# Exploring side chains on a minibinder for a DUF6900 protein

The surface this binder covers is mostly helical. Aromatic and aliphatic side chains lie among acidic residues and lysines, and a loop near the N-terminus extends the patch. It belongs to a DUF6900 domain-containing protein from Planctomycetota, and its partner is a helical minibinder of 89 residues.

Target sequence: MMSIDKNLITHFDYAEEAEAAQRAGAWPQAAALWRRAADVLRASARQSPETFDLYAKYQAAGEACDAKHRVERIVEDIAKTRLDIPTLRTRKSDRLDFHELSVWILKEALLAAYEAGRDEAH

Starting binder sequence: GKSEKEEEKEHKELLVEIKVERAIALKELIKEIKKNPDLLKELKKEAEENPDLKRTVEIVEKYYGSIDEIEALLEELKKKGKEIKKELK

Folding the sequences together gives this model.
Amino acid sequence: MMSIDKNLITHFDYAEEAEAAQRAGAWPQAAALWRRAADVLRASARQSPETFDLYAKYQAAGEACDAKHRVERIVEDIAKTRLDIPTLRTRKSDRLDFHELSVWILKEALLAAYEAGRDEAH
Amino acid sequence: GKSEKEEEKEHKELLVEIKVERAIALKELIKEIKKNPDLLKELKKEAEENPDLKRTVEIVEKYYGSIDEIEALLEELKKKGKEIKKELK
């Protein structure tokens, strides 16, 4: 008589939900779901090198999603503060989505983004 | 820092690994259900209150008649994993 350990099954579903959230660009949601998958897997009765390896990959996937979110926030902040563009997401309107920029402020924003990326690598 | 190309490779590898592990778990689950068919009935009952189990029940019913299809899927997924490792050299 063998019972089914649901934790060996349900972590896959959280990982699939995390992937779907990631494809939709919902980075904080994806990160939470990757971490939920990791937590469920760790709570499972099966402890092997393979499950520990997968657990670590789930955690790393969550961290990668957090990094993506941080990059989005940095880029949005640069657009707002240096280009006076309130959002880089489309508002589905040429009037709202097209902006006239001098090459000078565009260069400043691009250099700021480059420097932000370099600083994060350290 | 990892390059964007390296991160994409690692993500693709993870997705393949998840599919492999799910297929292995599915095969083991189907074998247990064939030994005791009442387990499927119990799993369906629990799935009424746990949406995560609903997908598992659907997949079990799809593959219940053919473990060979699961084994073929496993071989295809392992081959895909090897191809991903080669693509980003």

All structures and binding effects here are computed, not measured in a laboratory.

Binder helix 1 lies across target F12, W34 and Y58, while helices 2 and 3 meet the region around target K6 and I9. Residues belong to the binder unless labelled as the target's. Each variant is built from and compared with the running best, initially the starting design.

## L15->D/L29->R

Both leucines sit in helix 1, L15 against target E19 and L29 against target I4. The predicted verdict is a greatly impaired binder.

The variant has no reliable placement on the target. Putting charges where nonpolar side chains made contact is a plausible cause, though either replacement could be responsible.

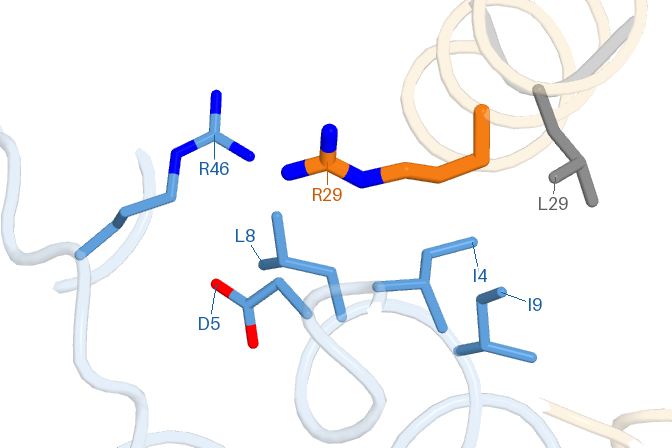
L29->R near target I4, L8 and I9, with the old side chain gray, the new one orange and target residues blue. Throughout, dashed lines are the polar contacts of just the one model drawn; a bond that most other predictions lack is treated as absent in the text.

## I18->M/E21->Q

In helix 1, I18 rests on target W34 and Y58, and E21 on target F12. If these replacements are introduced, binding is expected to stay about the same.

Both positions keep their partners, with M18 adding target A15 and Q21 adding target L54. H11 gains a hydrogen bond to target E19, but E17 loses its salt bridge to target K57 and A25 leaves target F12. Gains and losses may cancel, and the starting design stays.

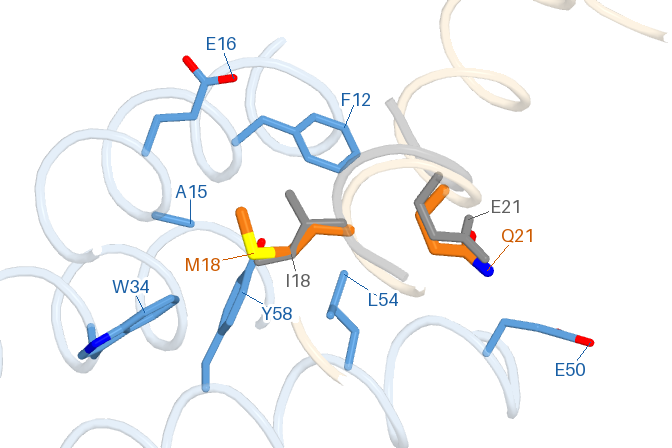
I18->M/E21->Q among target F12, A15, W34, L54 and Y58.

## L15->E/E17->D/R22->K/R55->Q

L15 touches target E19. The others form salt bridges: E17 to target K57, R22 to target D13 and E16, and helix 3's R55 to target E16. Edited this way, the design is predicted to bind far less strongly.

No dependable bound arrangement emerges. A new acid beside target E19, together with less positive charge facing target E16, probably suits this acidic stretch poorly.

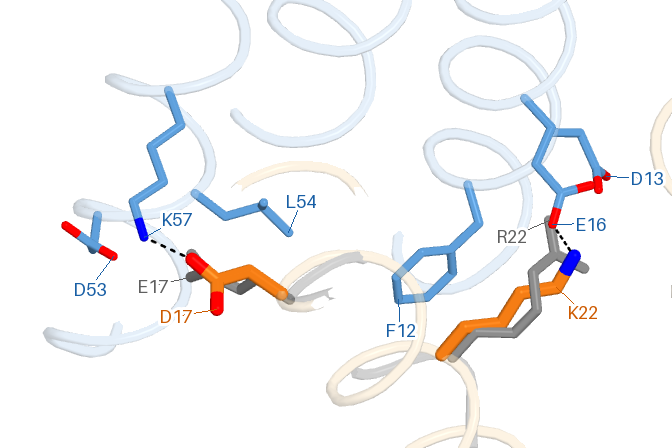
R22->K and E17->D with target D13, E16, D53 and K57.

## I18->Y/L29->G

I18 contacts target W34 and Y58, while L29 covers target I4. When modelled, the pair of replacements appears to impair binding severely.

Where the variant sits is uncertain. Tyrosine may be too bulky beside the target's rings, while glycine removes a nonpolar contact and tends to destabilize helices.

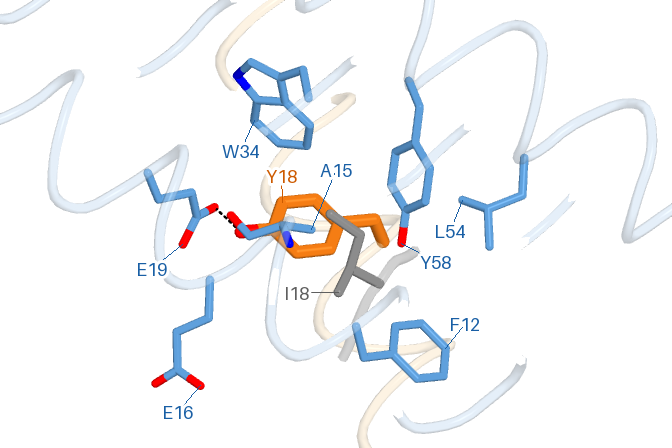
I18->Y near target F12, W34 and Y58.

## E21->H/E46->R

E21 leans on target F12, and E46 in helix 2 forms a salt bridge with target K6. The computed verdict is an impaired binder.

H21 keeps target F12 and adds target E50 and L54. R46 leaves the lysine, hydrogen bonding instead to target S3 and the backbone of target I4. Reversing the charge beside a lysine may cost more than these contacts return.

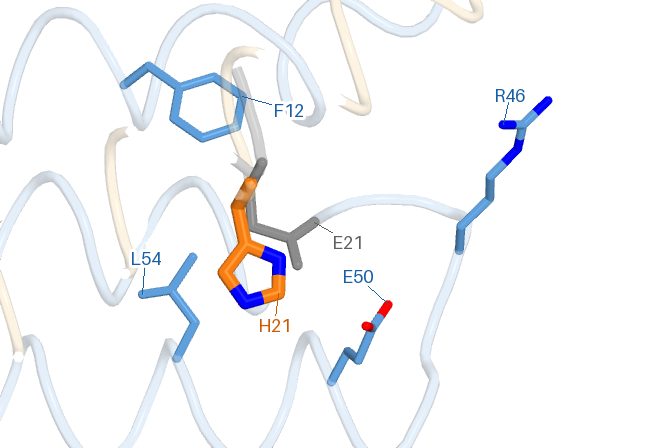
E21->H beside target F12, E50 and L54.

## R22->S/R55->A

Both arginines pair with target E16, and R22 also reaches target D13 and F12. With these replacements, predicted binding weakens sharply.

The variant cannot be placed with confidence. The short side chains probably sacrifice both charge pairing and coverage of target F12, with nothing to compensate.

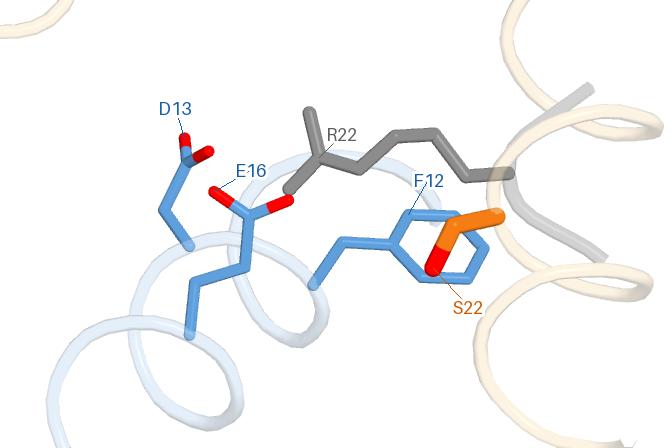
R22->S near target F12, D13 and E16, with the variant superimposed on the earlier design's pose.

## R22->I/E46->W

R22 lies on target F12 and pairs with target D13 and E16, while E46 pairs with target K6. So edited, the design is expected to bind about as strongly.

The binder shifts, and those salt bridges disappear, as does the one from E17 to target K57. I22 still touches target F12, and W46 spreads over target I4, D5, K6 and I9. New packing may offset the lost charge pairs. The starting design remains the running best.

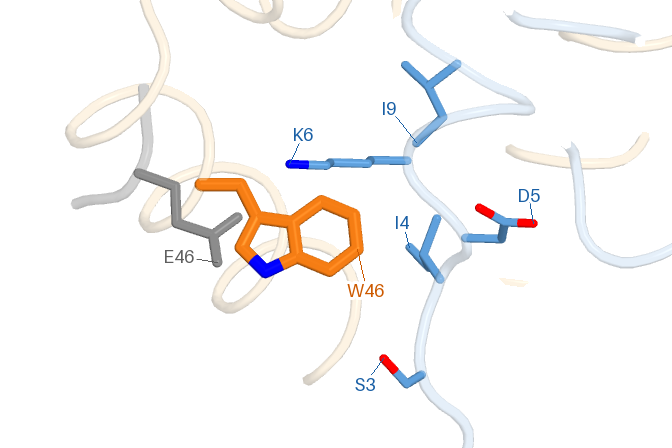
E46->W alongside target I4, D5, K6 and I9.

## H11->D/L15->Y

H11 in helix 1 hydrogen bonds to target Q22 and touches target W34, while L15 meets target E19. The modelled effect is impaired binding.

There is no trustworthy pose to inspect. Aspartate might repel target E19, and a rigid tyrosine ring might fit poorly beside it.

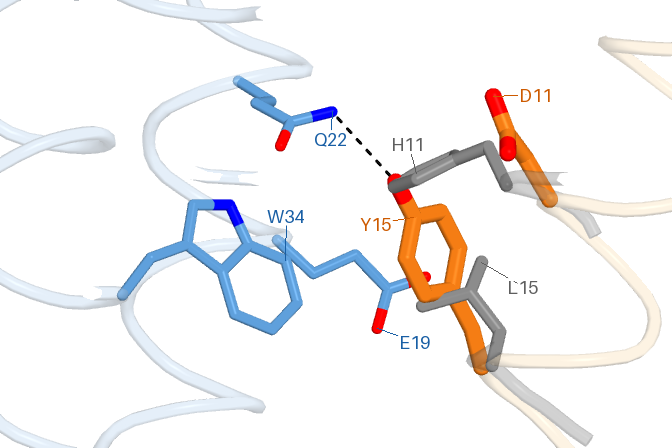
H11->D/L15->Y near target E19, Q22 and W34.

## L15->M/L26->A

L15 rests against target E19, whereas L26, also in helix 1, has no lasting target contact. The predicted verdict is an improved binder, which becomes the running best.

M15 reaches target W34 as well as target E19. H11 gains packing and a hydrogen bond with target E19, and E7 forms a salt bridge with target K68. Flexible methionine plausibly fits this spot better, although A26, still without a steady partner, could help indirectly.

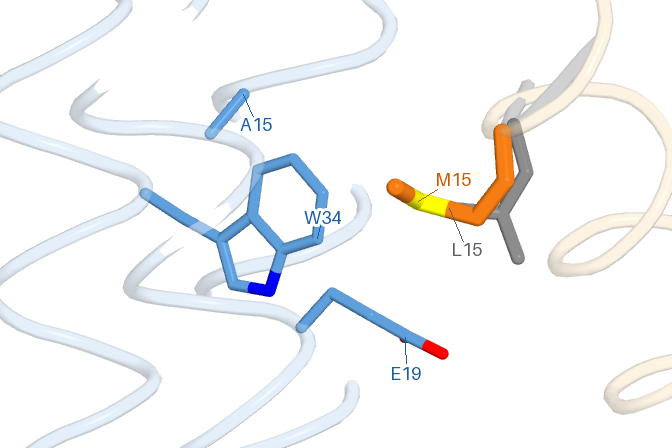
L15->M with target A15, E19 and W34.

## R22->L/L39->E/E42->A/D52->N

R22 engages target F12, D13 and E16. In helix 2, L39 grazes target M1 and I4, and E42 grazes target M2. D52 in helix 3 nestles against target T10, D13 and Y14, close to the negative charges of target D13 and E17. If all these replacements are made, binding is predicted to weaken greatly.

L22 touches target I9 and F12 but cannot form salt bridges. N52 keeps only a hydrogen bond to target Y14, and neighbouring L53 leaves target I9 and T10. E39 and A42 make little or no contact. Lost charge pairing and looser helix 3 packing probably outweigh any relief from repulsion.

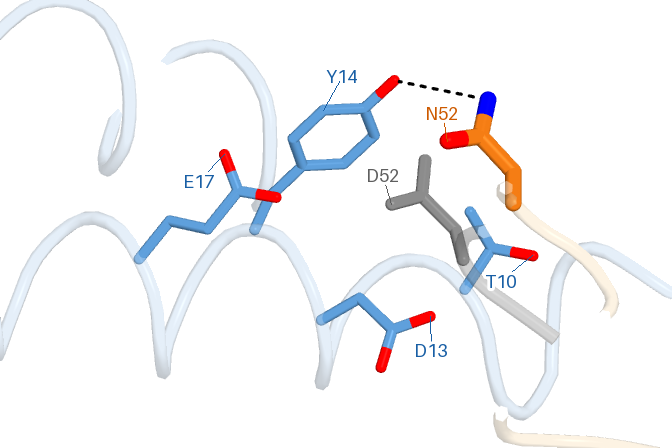
D52->N beside target T10, D13, Y14 and E17.

## E21->Y/L43->Y/N50->L/R55->Q

E21 contacts target F12, while helix 2's L43 has no consistent partner. Loop residue N50 brushes target T10, and R55 now only skims target D13 and E16. This variant is expected to bind much less strongly.

Its position on the target is unresolved, and the mostly light contacts of the old residues do not explain so large a drop.

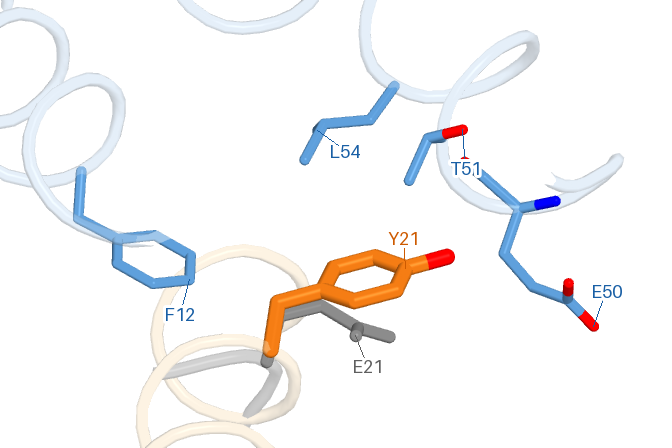
E21->Y near target F12, E50 and L54.

## I18->V/E21->Q/K44->Q/V60->I

I18 sits on target W34 and Y58, and E21 on target F12. Neither K44 in helix 2 nor V60 in helix 3 steadily touches the target. As modelled, the combination appears to enhance binding, and it is carried forward whole.

V18 keeps target Y58 and trades target W34 for target F12 and A15, while Q21 stays on target F12. M15 adds target E16, and E28 pairs with target R46. The smaller valine may let helix 1 settle better, but its effect is not isolated, and Q44 and I60 could matter without direct contact.

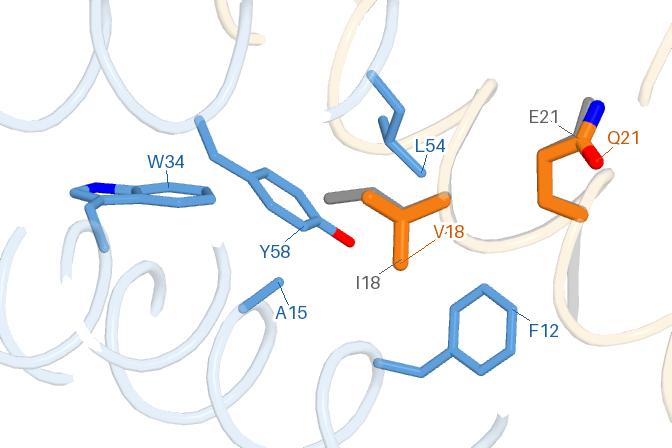
I18->V and E21->Q among target F12, A15, W34 and Y58.

## H11->E/Q44->E

H11 lies against target E19 and W34, hydrogen bonding to the former, while Q44 has no stable contact. The computed verdict is a weaker binder.

E11 loses the histidine's contacts and puts a negative charge near target E19, and M15 slips off target W34. Repulsion and lost packing are the likely causes.

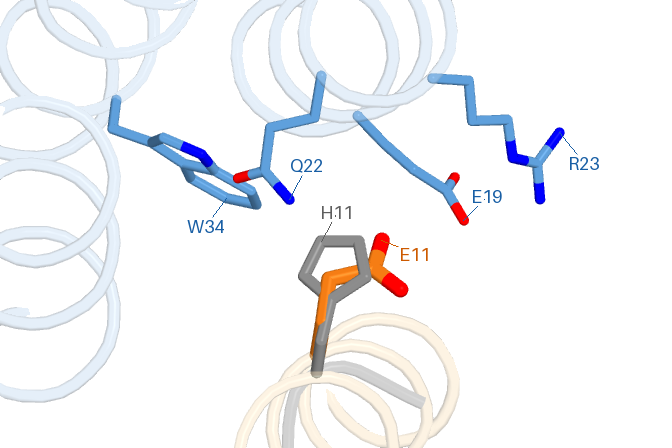
H11->E near target E19, Q22 and W34.

## K19->R/T56->M

K19 in helix 1 only just reaches target E16, and T56 in helix 3 touches target I9. With these replacements, binding is predicted to improve, giving a new running best.

R19 forms a salt bridge with target E16, and M56 spans target I9 and F12. H11 gains a hydrogen bond to target Q22, though losses include R22's salt bridge to target D13. Both added charge pairing and longer nonpolar reach could contribute.

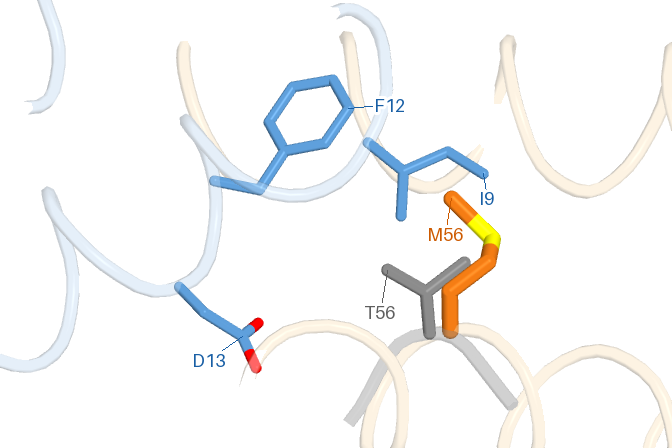
T56->M beside target I9, F12 and D13.

## H11->I/M15->L/M56->A/I84->V

H11 hydrogen bonds to target E19 and Q22, M15 covers target E16, E19 and W34, and M56 covers target I9 and F12. I84 in helix 4 has no regular target partner. The edited design is predicted to bind far less strongly.

I11 touches target W34 and A61 but cannot make those hydrogen bonds. L15 loses target W34, A56 loses target F12, and V84 gains nothing. The drop probably reflects these combined losses, even though R22 regains its bridge to target D13.

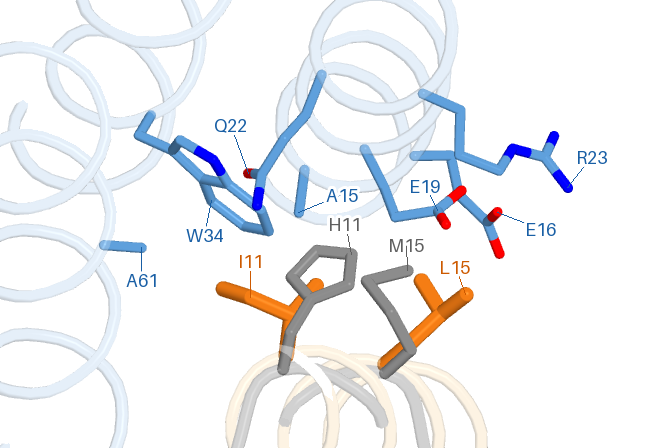
H11->I and M15->L with target E16, E19, Q22, W34 and A61.

## L39->Y/D52->R

L39 now rests on target I4. D52 contacts target T10, D13 and Y14 and lies near the like charge of target E17. In the model, these replacements leave binding essentially unaffected, and they are not kept.

Y39 adds target M2. R52 retains the packing and forms a salt bridge with target E17, but loses the hydrogen bond to target Y14. The contacts do not fully explain why the better charge match brings no gain.

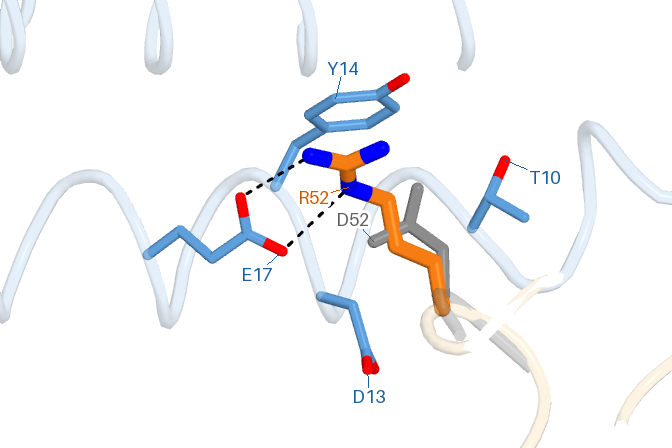
D52->R beside target T10, D13, Y14 and E17.

## The overall best design

The best design carries L15->M/I18->V/K19->R/E21->Q/L26->A/K44->Q/T56->M/V60->I. It is predicted to bind far better than the start, with a confidently modelled interface.

Final binder sequence: GKSEKEEEKEHKELMVEVRVQRAIAAKELIKEIKKNPDLLKELQKEAEENPDLKRMVEIIEKYYGSIDEIEALLEELKKKGKEIKKELK

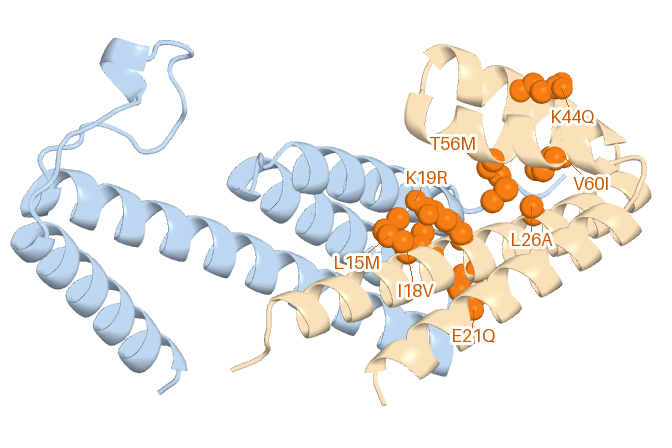
The whole final complex, with the target pale blue, the binder pale orange and side chains that differ from the start as orange spheres.

## What this target wants from a binder

Every variant combines replacements, so preferences at single positions are inferences. The predictions favor well-fitted nonpolar side chains over the target's rings: L14 and methionine at 15 on target W34, compact valine at 18 against target F12 and Y58, and methionine at 56 across target I9 and F12. Leucines at 29 and 53 extend that coverage toward the target's N-terminus.

Along the acidic helix, they favor histidine at 11 for hydrogen bonds to target E19 and Q22, and arginines at 19 and 22 facing target E16. Glutamine suits 21, and glutamate at 46 pairs with target K6. Position 52 appears to accept either charge when its packing is preserved.

The predictions argue against acids at 11 or 15, tyrosine at 15, 18 or 21, arginine or glycine at 29, alanine at 56, and giving up R22 without substantial new packing elsewhere.